Side-chain changes in a nanobody against a Geodermatophilaceae tail assembly chaperone

A helical phenylalanine marked the site on the target, a tail assembly chaperone from Geodermatophilaceae, where nonpolar side chains lay among charged ones. All structures were computed, and the binding outcomes were derived from them rather than measured.

Target sequence: MKISTIRRNPAASFTRELVLSFGEEELHVSVFPTGLDAELQAEVRAVPQMFAELGQLAKRAVDAENPLTDEEKAAGEELEVRVRRALGAGIAALVVKWDLADDDGTPIPPTPEALAEVDLFVLFTIVDTLMREVNAGPFGKTSRSSGKSGRTGQKRRRS

Starting nanobody: QVQLVESGGGLVQPGGSLRLSCVASGFTFSVLVDNWFRQAPGKEREFVAGVSSIDGNTYYADSVKGRFTVSRDDAKNTVYLQMNSLKPEDTGVYYCKRLSFRGFKELWGQGTQVTVSS

Predicted complex (target, then binder):
Amino acid sequence: MKISTIRRNPAASFTRELVLSFGEEELHVSVFPTGLDAELQAEVRAVPQMFAELGQLAKRAVDAENPLTDEEKAAGEELEVRVRRALGAGIAALVVKWDLADDDGTPIPPTPEALAEVDLFVLFTIVDTLMREVNAGPFGKTSRSSGKSGRTGQKRRRS
Amino acid sequence: QVQLVESGGGLVQPGGSLRLSCVASGFTFSVLVDNWFRQAPGKEREFVAGVSSIDGNTYYADSVKGRFTVSRDDAKNTVYLQMNSLKPEDTGVYYCKRLSFRGFKELWGQGTQVTVSS
Repeated sequence: MKISTIRRNPAASFTRELVLSFGEEELHVSVFPTGLDAELQAEVRAVPQMFAELGQLAKRAVDAENPLTDEEKAAGEELEVRVRRALGAGIAALVVKWDLADDDGTPIPPTPEALAEVDLFVLFTIVDTLMREVNAGPFGKTSRSSGKSGRTGQKRRRS
Repeated sequence: QVQLVESGGGLVQPGGSLRLSCVASGFTFSVLVDNWFRQAPGKEREFVAGVSSIDGNTYYADSVKGRFTVSRDDAKNTVYLQMNSLKPEDTGVYYCKRLSFRGFKELWGQGTQVTVSS
């Protein structure tokens, strides 16, 4: 890469290529690292707490001795809708393209319509992994483990 | 229309193992939990095991902890119950149940017979 190329094309490529590992399989993703505006980023950052609340609801629903109340059911339904909306919108804003497919090989595009049919745990896992990788970029300010043991002081830390 | 179909039941000796499957045919939107229940003759249906679709956590009745394992295979839309160290008191009809979001609709399978006897 020539210096003059960088001067003529400062960050004009908005995409970053990532490889996300899930067990022995890889997901190849092209992302817009700045794809989330402040409002959507706030919605996405609220998801882990909301997802934990859904997990507690699932635990209560499994325990037949303590059935869900009507209030819990209504709150759970609203919470699931909000979580799904945030995860879908987050993926649609961050992801340019990826090679995600159903187990039969049918592609799943990174669009709200296609993601509406994806299992919520899968969506959460993808977004959680994406957010970690996007924030671990060269100029990331997080106290991620990349600053410890084998990951401390990586040259990709933000200046 | 969504249907749940159990399979894998049968006759087994005490100490033996069985693996039950519950296949969901059709689309189930926004699954919350999948459960296994069982019912012995003359008794009420009782909870056996469950798995959260939210976080993958599993839950077990005290009577089966350490012997039974519930799991999901999302690719096959299937829930499994691995039953090890089977006892005569595990005899009964095993049902899978799926609870979905959006109305908290319960869907039940027809059941599969498990008989543990010498």

Numbering is sequential along each chain, with no antibody scheme. Each variant was compared with the parent, the best design up to that point, and every change was in the binder.

1. Valine 33 to proline and phenylalanine 101 to histidine were evaluated together, and predicted binding was far weaker. In the parent, Val33 (CDR1) rested on target Val62, and Phe101 (CDR3) on target Leu54 and Glu80. The variant gave no reliable complex. Backbone restriction by proline or the greater polarity of histidine could have been responsible.

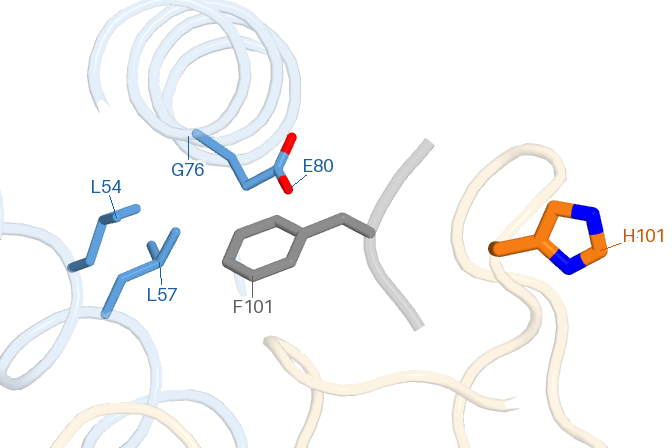
Phenylalanine 101 to histidine, overlaid on the parent's pose, with the old side chain gray, the new one orange and target Leu54, Leu57, Gly76 and Glu80 blue. Only one of the repeated predictions is pictured each time, with dashes for its possible hydrogen bonds; the text counts only contacts that most of the models share.

2. When phenylalanine 29 to leucine, glycine 50 to valine and leucine 99 to glycine were applied, binding was expected to weaken greatly. Binder Phe29 and Leu99 had only grazed target Glu117 and Ala61, and Gly50 had no consistent partner. Such sparse contacts did not explain why the variant could not be placed reliably.

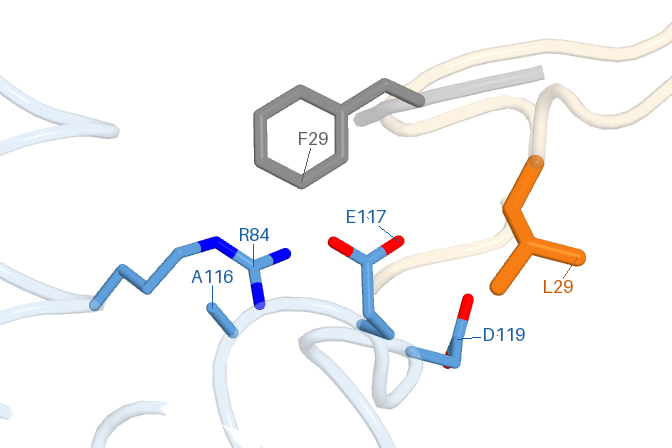
Phenylalanine 29 to leucine, overlaid on the parent's pose near target Arg84, Ala116, Glu117 and Asp119.

3. Predicted binding with isoleucine 54 to valine, glycine 103 to arginine and phenylalanine 104 to tryptophan trailed that of the parent. Binder Ile54 (CDR2) had lain against target Phe51, Leu54 and Gly55, and Phe104 (CDR3) against target Leu57, Leu68, Lys73, Gly76 and Glu77. No dependable pose emerged, and the changes could not be separated.

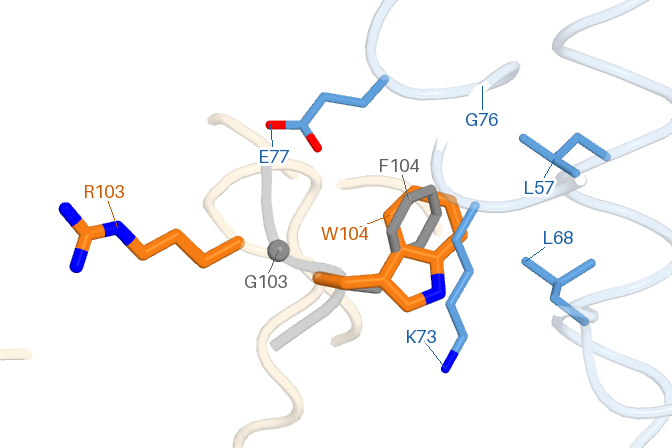
Phenylalanine 104 to tryptophan and glycine 103 to arginine, overlaid on the parent's pose near target Leu68, Lys73 and Glu77.

4. In simulations, the tyrosine 59 to isoleucine variant was predicted to bind less favorably. The CDR2 tyrosine had covered target Lys59 and Val62, and its replacement left the pose uncertain. This lone change suggested that a broad ring suited the lysine's hydrocarbon stem and the valine better than a branched chain did.

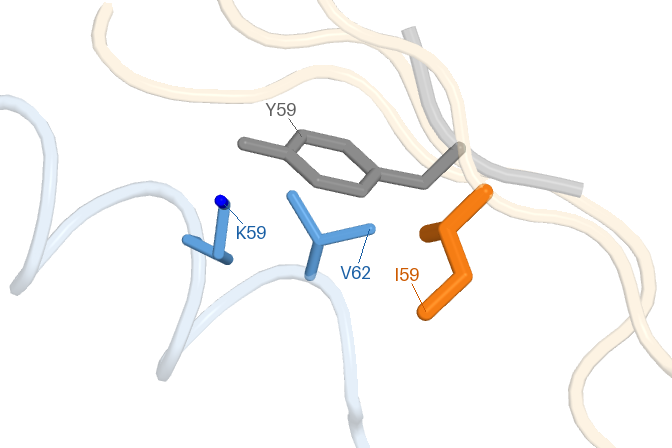
Tyrosine 59 to isoleucine beside target Lys59 and Val62.

5. With phenylalanine 27 to tyrosine, glycine 56 to tyrosine and phenylalanine 104 to tryptophan, the binder was predicted to bind more avidly, and it became the parent. Binder Tyr56 reached target Phe121, where glycine had made no lasting contact, while Tyr27 loosened against target Glu117. Binder Trp104 gave up target Leu57 and Gly76 but hydrogen-bonded to Glu77 and the Lys73 backbone. Since variant 3 also carried this tryptophan, its effect probably depended on the accompanying changes.

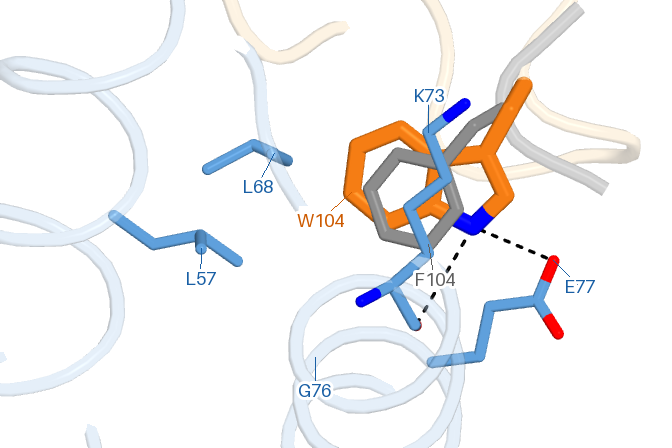
Phenylalanine 104 to tryptophan among target Leu57, Leu68, Lys73, Gly76 and Glu77.

6. Leucine 32 to phenylalanine was evaluated with glycine 103 to lysine, and modelled binding was weaker. Binder Phe32 lost the leucine's contact with target Ala58, and Lys103, despite its complementary charge, only brushed target Glu77. The pose shifted, drawing binder Phe101 off target Gly76 and Glu80.

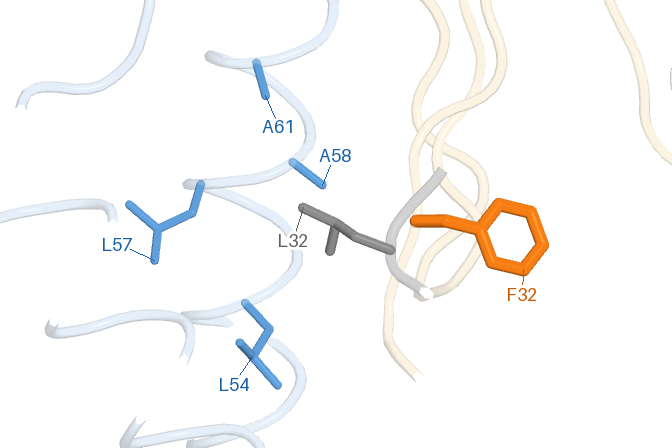
Leucine 32 to phenylalanine near target Leu54, Leu57, Ala58 and Ala61.

7. When tyrosine 56 to phenylalanine and leucine 99 to phenylalanine were applied, binding was expected to weaken sharply. Both rings gained partners: Phe56 added target Arg157 and Ser159, and Phe99 settled on target Ala61 and Leu68. However, the binder moved and Trp104 lost its hydrogen bonds, a cost that may have outweighed the added packing.

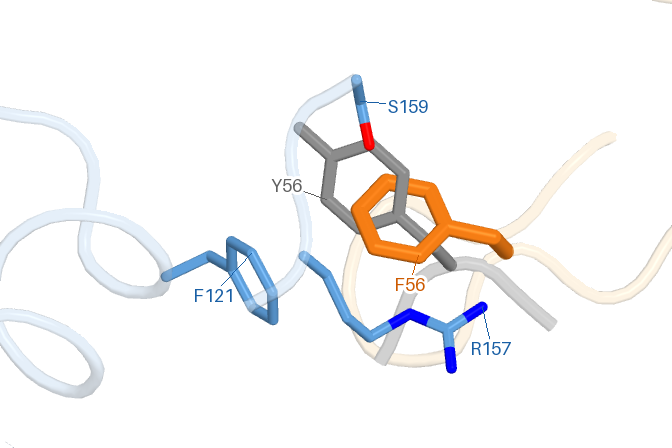
Tyrosine 56 to phenylalanine beside target Phe121, Arg157 and Ser159.

8. Computed binding with serine 53 to alanine, tyrosine 59 to valine and glycine 103 to tyrosine fell far behind that of the parent. No trustworthy pose was obtained. Binder Ser53 and Gly103 had made only glancing contacts, so removal of the ring over target Lys59 and Val62 was a plausible contributor, as in variant 4.

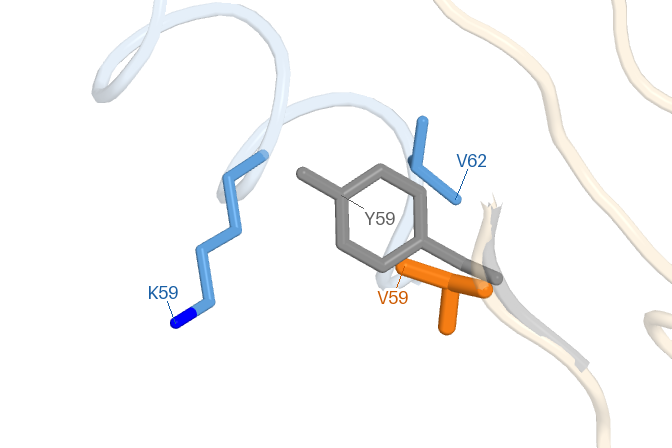
Tyrosine 59 to valine, overlaid on the parent's pose at target Lys59 and Val62.

9. In simulations, valine 33 to methionine, isoleucine 54 to leucine and tryptophan 104 to tyrosine gave predicted binding about as favorable as the parent's, and the parent was kept. Binder Met33 held target Ala58 but not Val62, binder Leu54 held target Phe51 and Leu54, and binder Tyr104 still lay on target Leu68, Lys73 and Glu77. The pose shifted, but similar side chains apparently preserved enough packing.

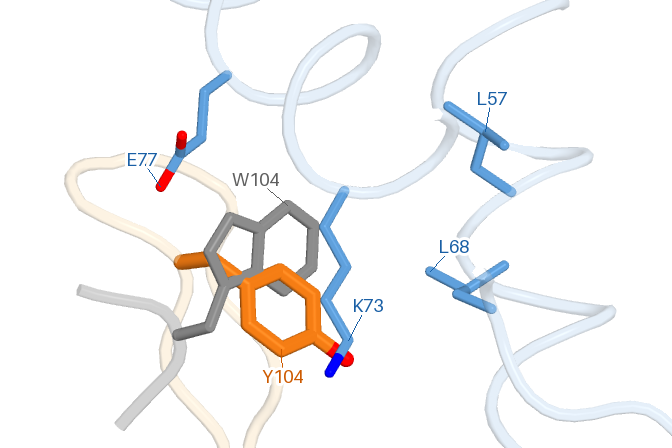
Tryptophan 104 to tyrosine among target Leu57, Leu68, Lys73 and Glu77.

10. With phenylalanine 29 to serine, isoleucine 54 to valine and tyrosine 59 to arginine, the binder was predicted to bind far less avidly. Its placement was uncertain. Each replaced residue had packed on the target, at Glu117, around Phe51, and at Lys59 and Val62, respectively. The arginine might also have repelled target Lys59.

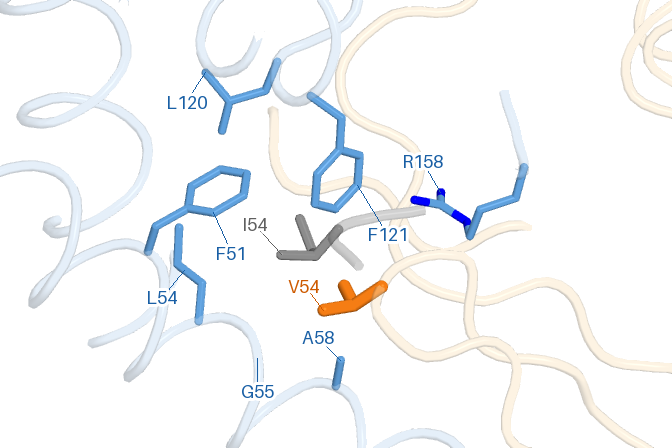
Isoleucine 54 to valine near target Phe51, Leu54, Gly55 and Phe121.

11. Serine 30 to asparagine was evaluated with tyrosine 59 to proline, and predicted binding was much weaker. In a displaced pose, binder residue 30 traded its hydrogen bond to target Glu80 for bonds to Arg84, Asp119 and Leu120. Binder Pro59 kept target Val62 but lost Lys59, and Trp104 lost its bond to target Glu77. The new bonds apparently did not compensate.

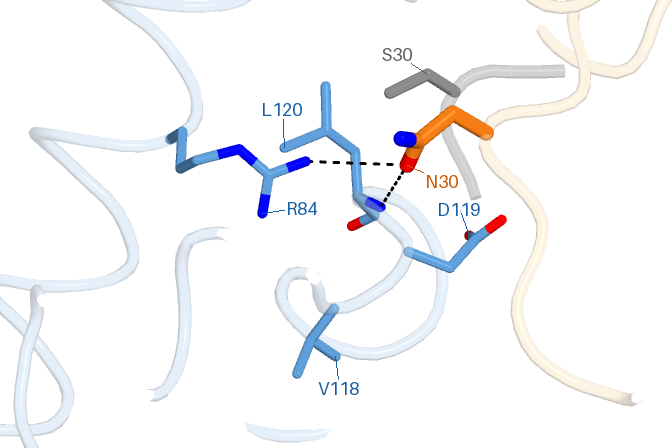
Serine 30 to asparagine, with the parent overlaid on the new pose near target Arg84, Val118, Asp119 and Leu120.

12. When phenylalanine 29 to tyrosine was applied, binding was expected to persist essentially unchanged, and the parent was retained. Either ring rested on target Glu117, so the hydroxyl seemed to add little. Binder Trp104 lost its bond to the target Lys73 backbone at no evident cost.

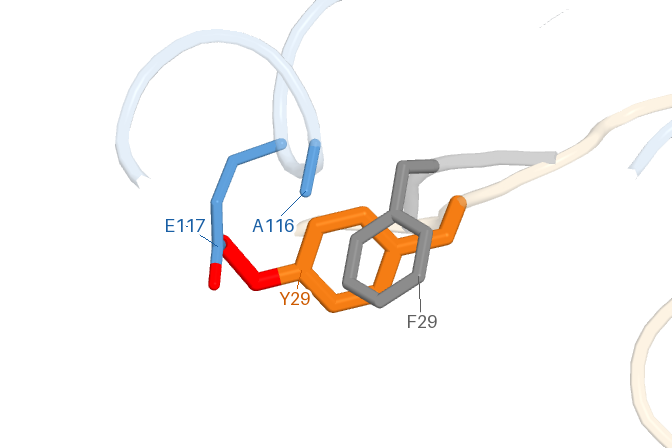
Phenylalanine 29 to tyrosine beside target Ala116 and Glu117.

13. Predicted binding with glycine 50 to glutamine, glycine 103 to serine and tryptophan 104 to serine trailed the parent's by a wide margin. No credible pose remained. Serine was probably too small to cover target Leu68, Lys73 and Glu77 as tryptophan had, although either glycine replacement could also have contributed.

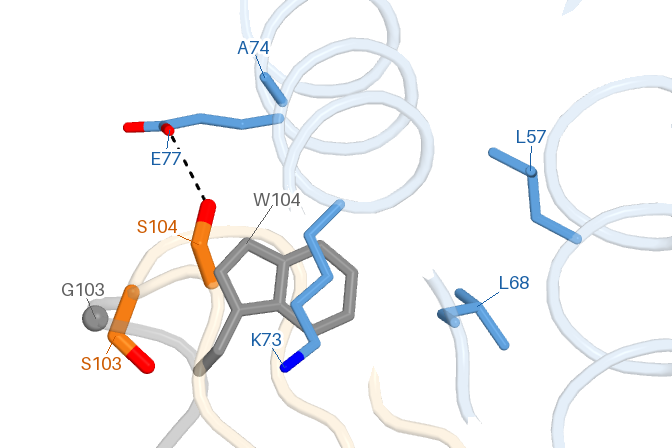
Tryptophan 104 to serine and glycine 103 to serine near target Leu68, Lys73 and Glu77.

14. In simulations, the variant with leucine 32 to arginine and serine 53 to asparagine was predicted to bind more favorably, and it became the parent. Binder Arg32 left target Ala58 for a salt bridge with Asp119, while Asn53, like the serine, only skimmed target Phe121. The pose shifted, bringing binder Phe29 onto target Val118 and Phe101 onto target Ala58. Either the charge pair or this reseating could have helped.

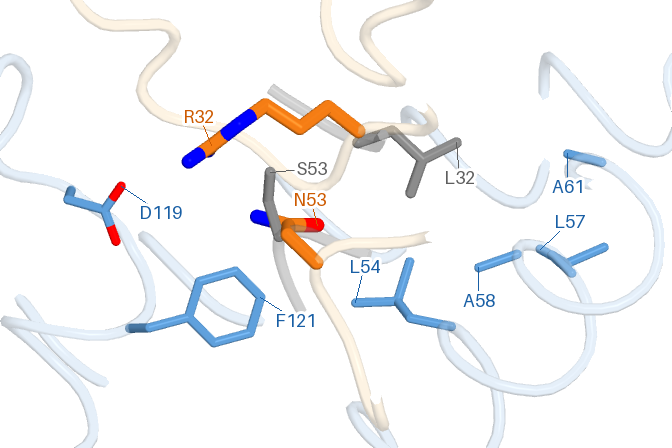
Leucine 32 to arginine and serine 53 to asparagine near target Ala58, Asp119 and Phe121.

15. With tryptophan 104 to methionine, the binder was predicted to bind more avidly, and the change was carried forward. The tryptophan had touched target Leu68 and Lys73, hydrogen-bonding to the latter's backbone. Methionine instead lay along target Lys73, Gly76 and Glu77, and binder Ser30 regained its bond to target Glu80. A flexible chain perhaps fitted this helix better in the shifted pose.

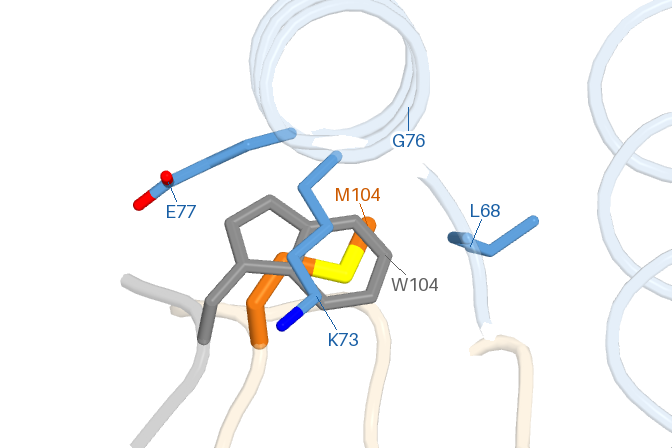
Tryptophan 104 to methionine among target Leu68, Lys73, Gly76 and Glu77.

16. Phenylalanine 29 to tyrosine, tyrosine 56 to phenylalanine and asparagine 57 to aspartate were evaluated together. Predicted binding was stronger, and all were kept. Binder Tyr29 preserved backbone hydrogen bonds to target Arg84 and Leu120, while Phe56 had no steady partner. Binder Asp57 stayed against target Lys59, where its charge may have helped, although no salt bridge appeared. Binder Phe101 regained target Gly76 and Glu80, and the Arg32 salt bridge disappeared. No single change could be credited.

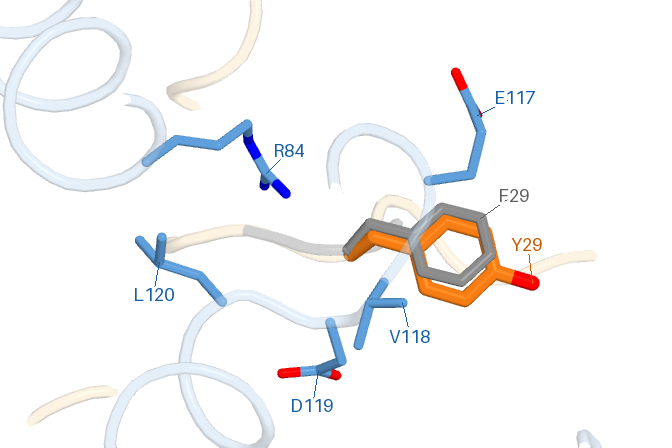
Phenylalanine 29 to tyrosine near target Arg84, Glu117, Val118, Asp119 and Leu120.

Variant 16 was the best design overall, with a confidently modelled interface and predicted binding far stronger than at the start.

Final nanobody: QVQLVESGGGLVQPGGSLRLSCVASGYTYSVRVDNWFRQAPGKEREFVAGVSNIDFDTYYADSVKGRFTVSRDDAKNTVYLQMNSLKPEDTGVYYCKRLSFRGMKELWGQGTQVTVSS

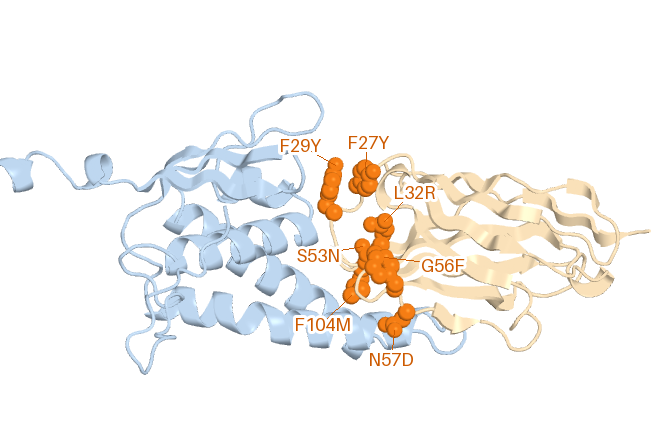
The final complex, with the target pale blue, the binder pale orange and side chains differing from the start as orange spheres.

The predictions favored nonpolar coverage of the target's helices: binder Val33 on Ala58, Ala61 and Val62; binder Ile54 on Phe51, Leu54, Gly55 and Phe121; and binder Phe101 between Leu54 and Glu80. Binder position 104 suited a sizeable, largely nonpolar side chain along target Lys73 to Glu77, with methionine preferred to tryptophan in the later pose. Polar support came from the binder's residue 29 backbone, from Ser30 at target Glu80 and from Arg102 at target Glu117, despite the nearby like charge of target Arg84.

The predictions also favored keeping binder Tyr59 by target Val62, since every variant replacing it fared worse. They argued, less firmly, against replacing binder Gly50 or Gly103 and against shrinking residues 54 or 104, changes tested only in combination. Added contacts that came with a displaced CDR3 were generally best treated with caution.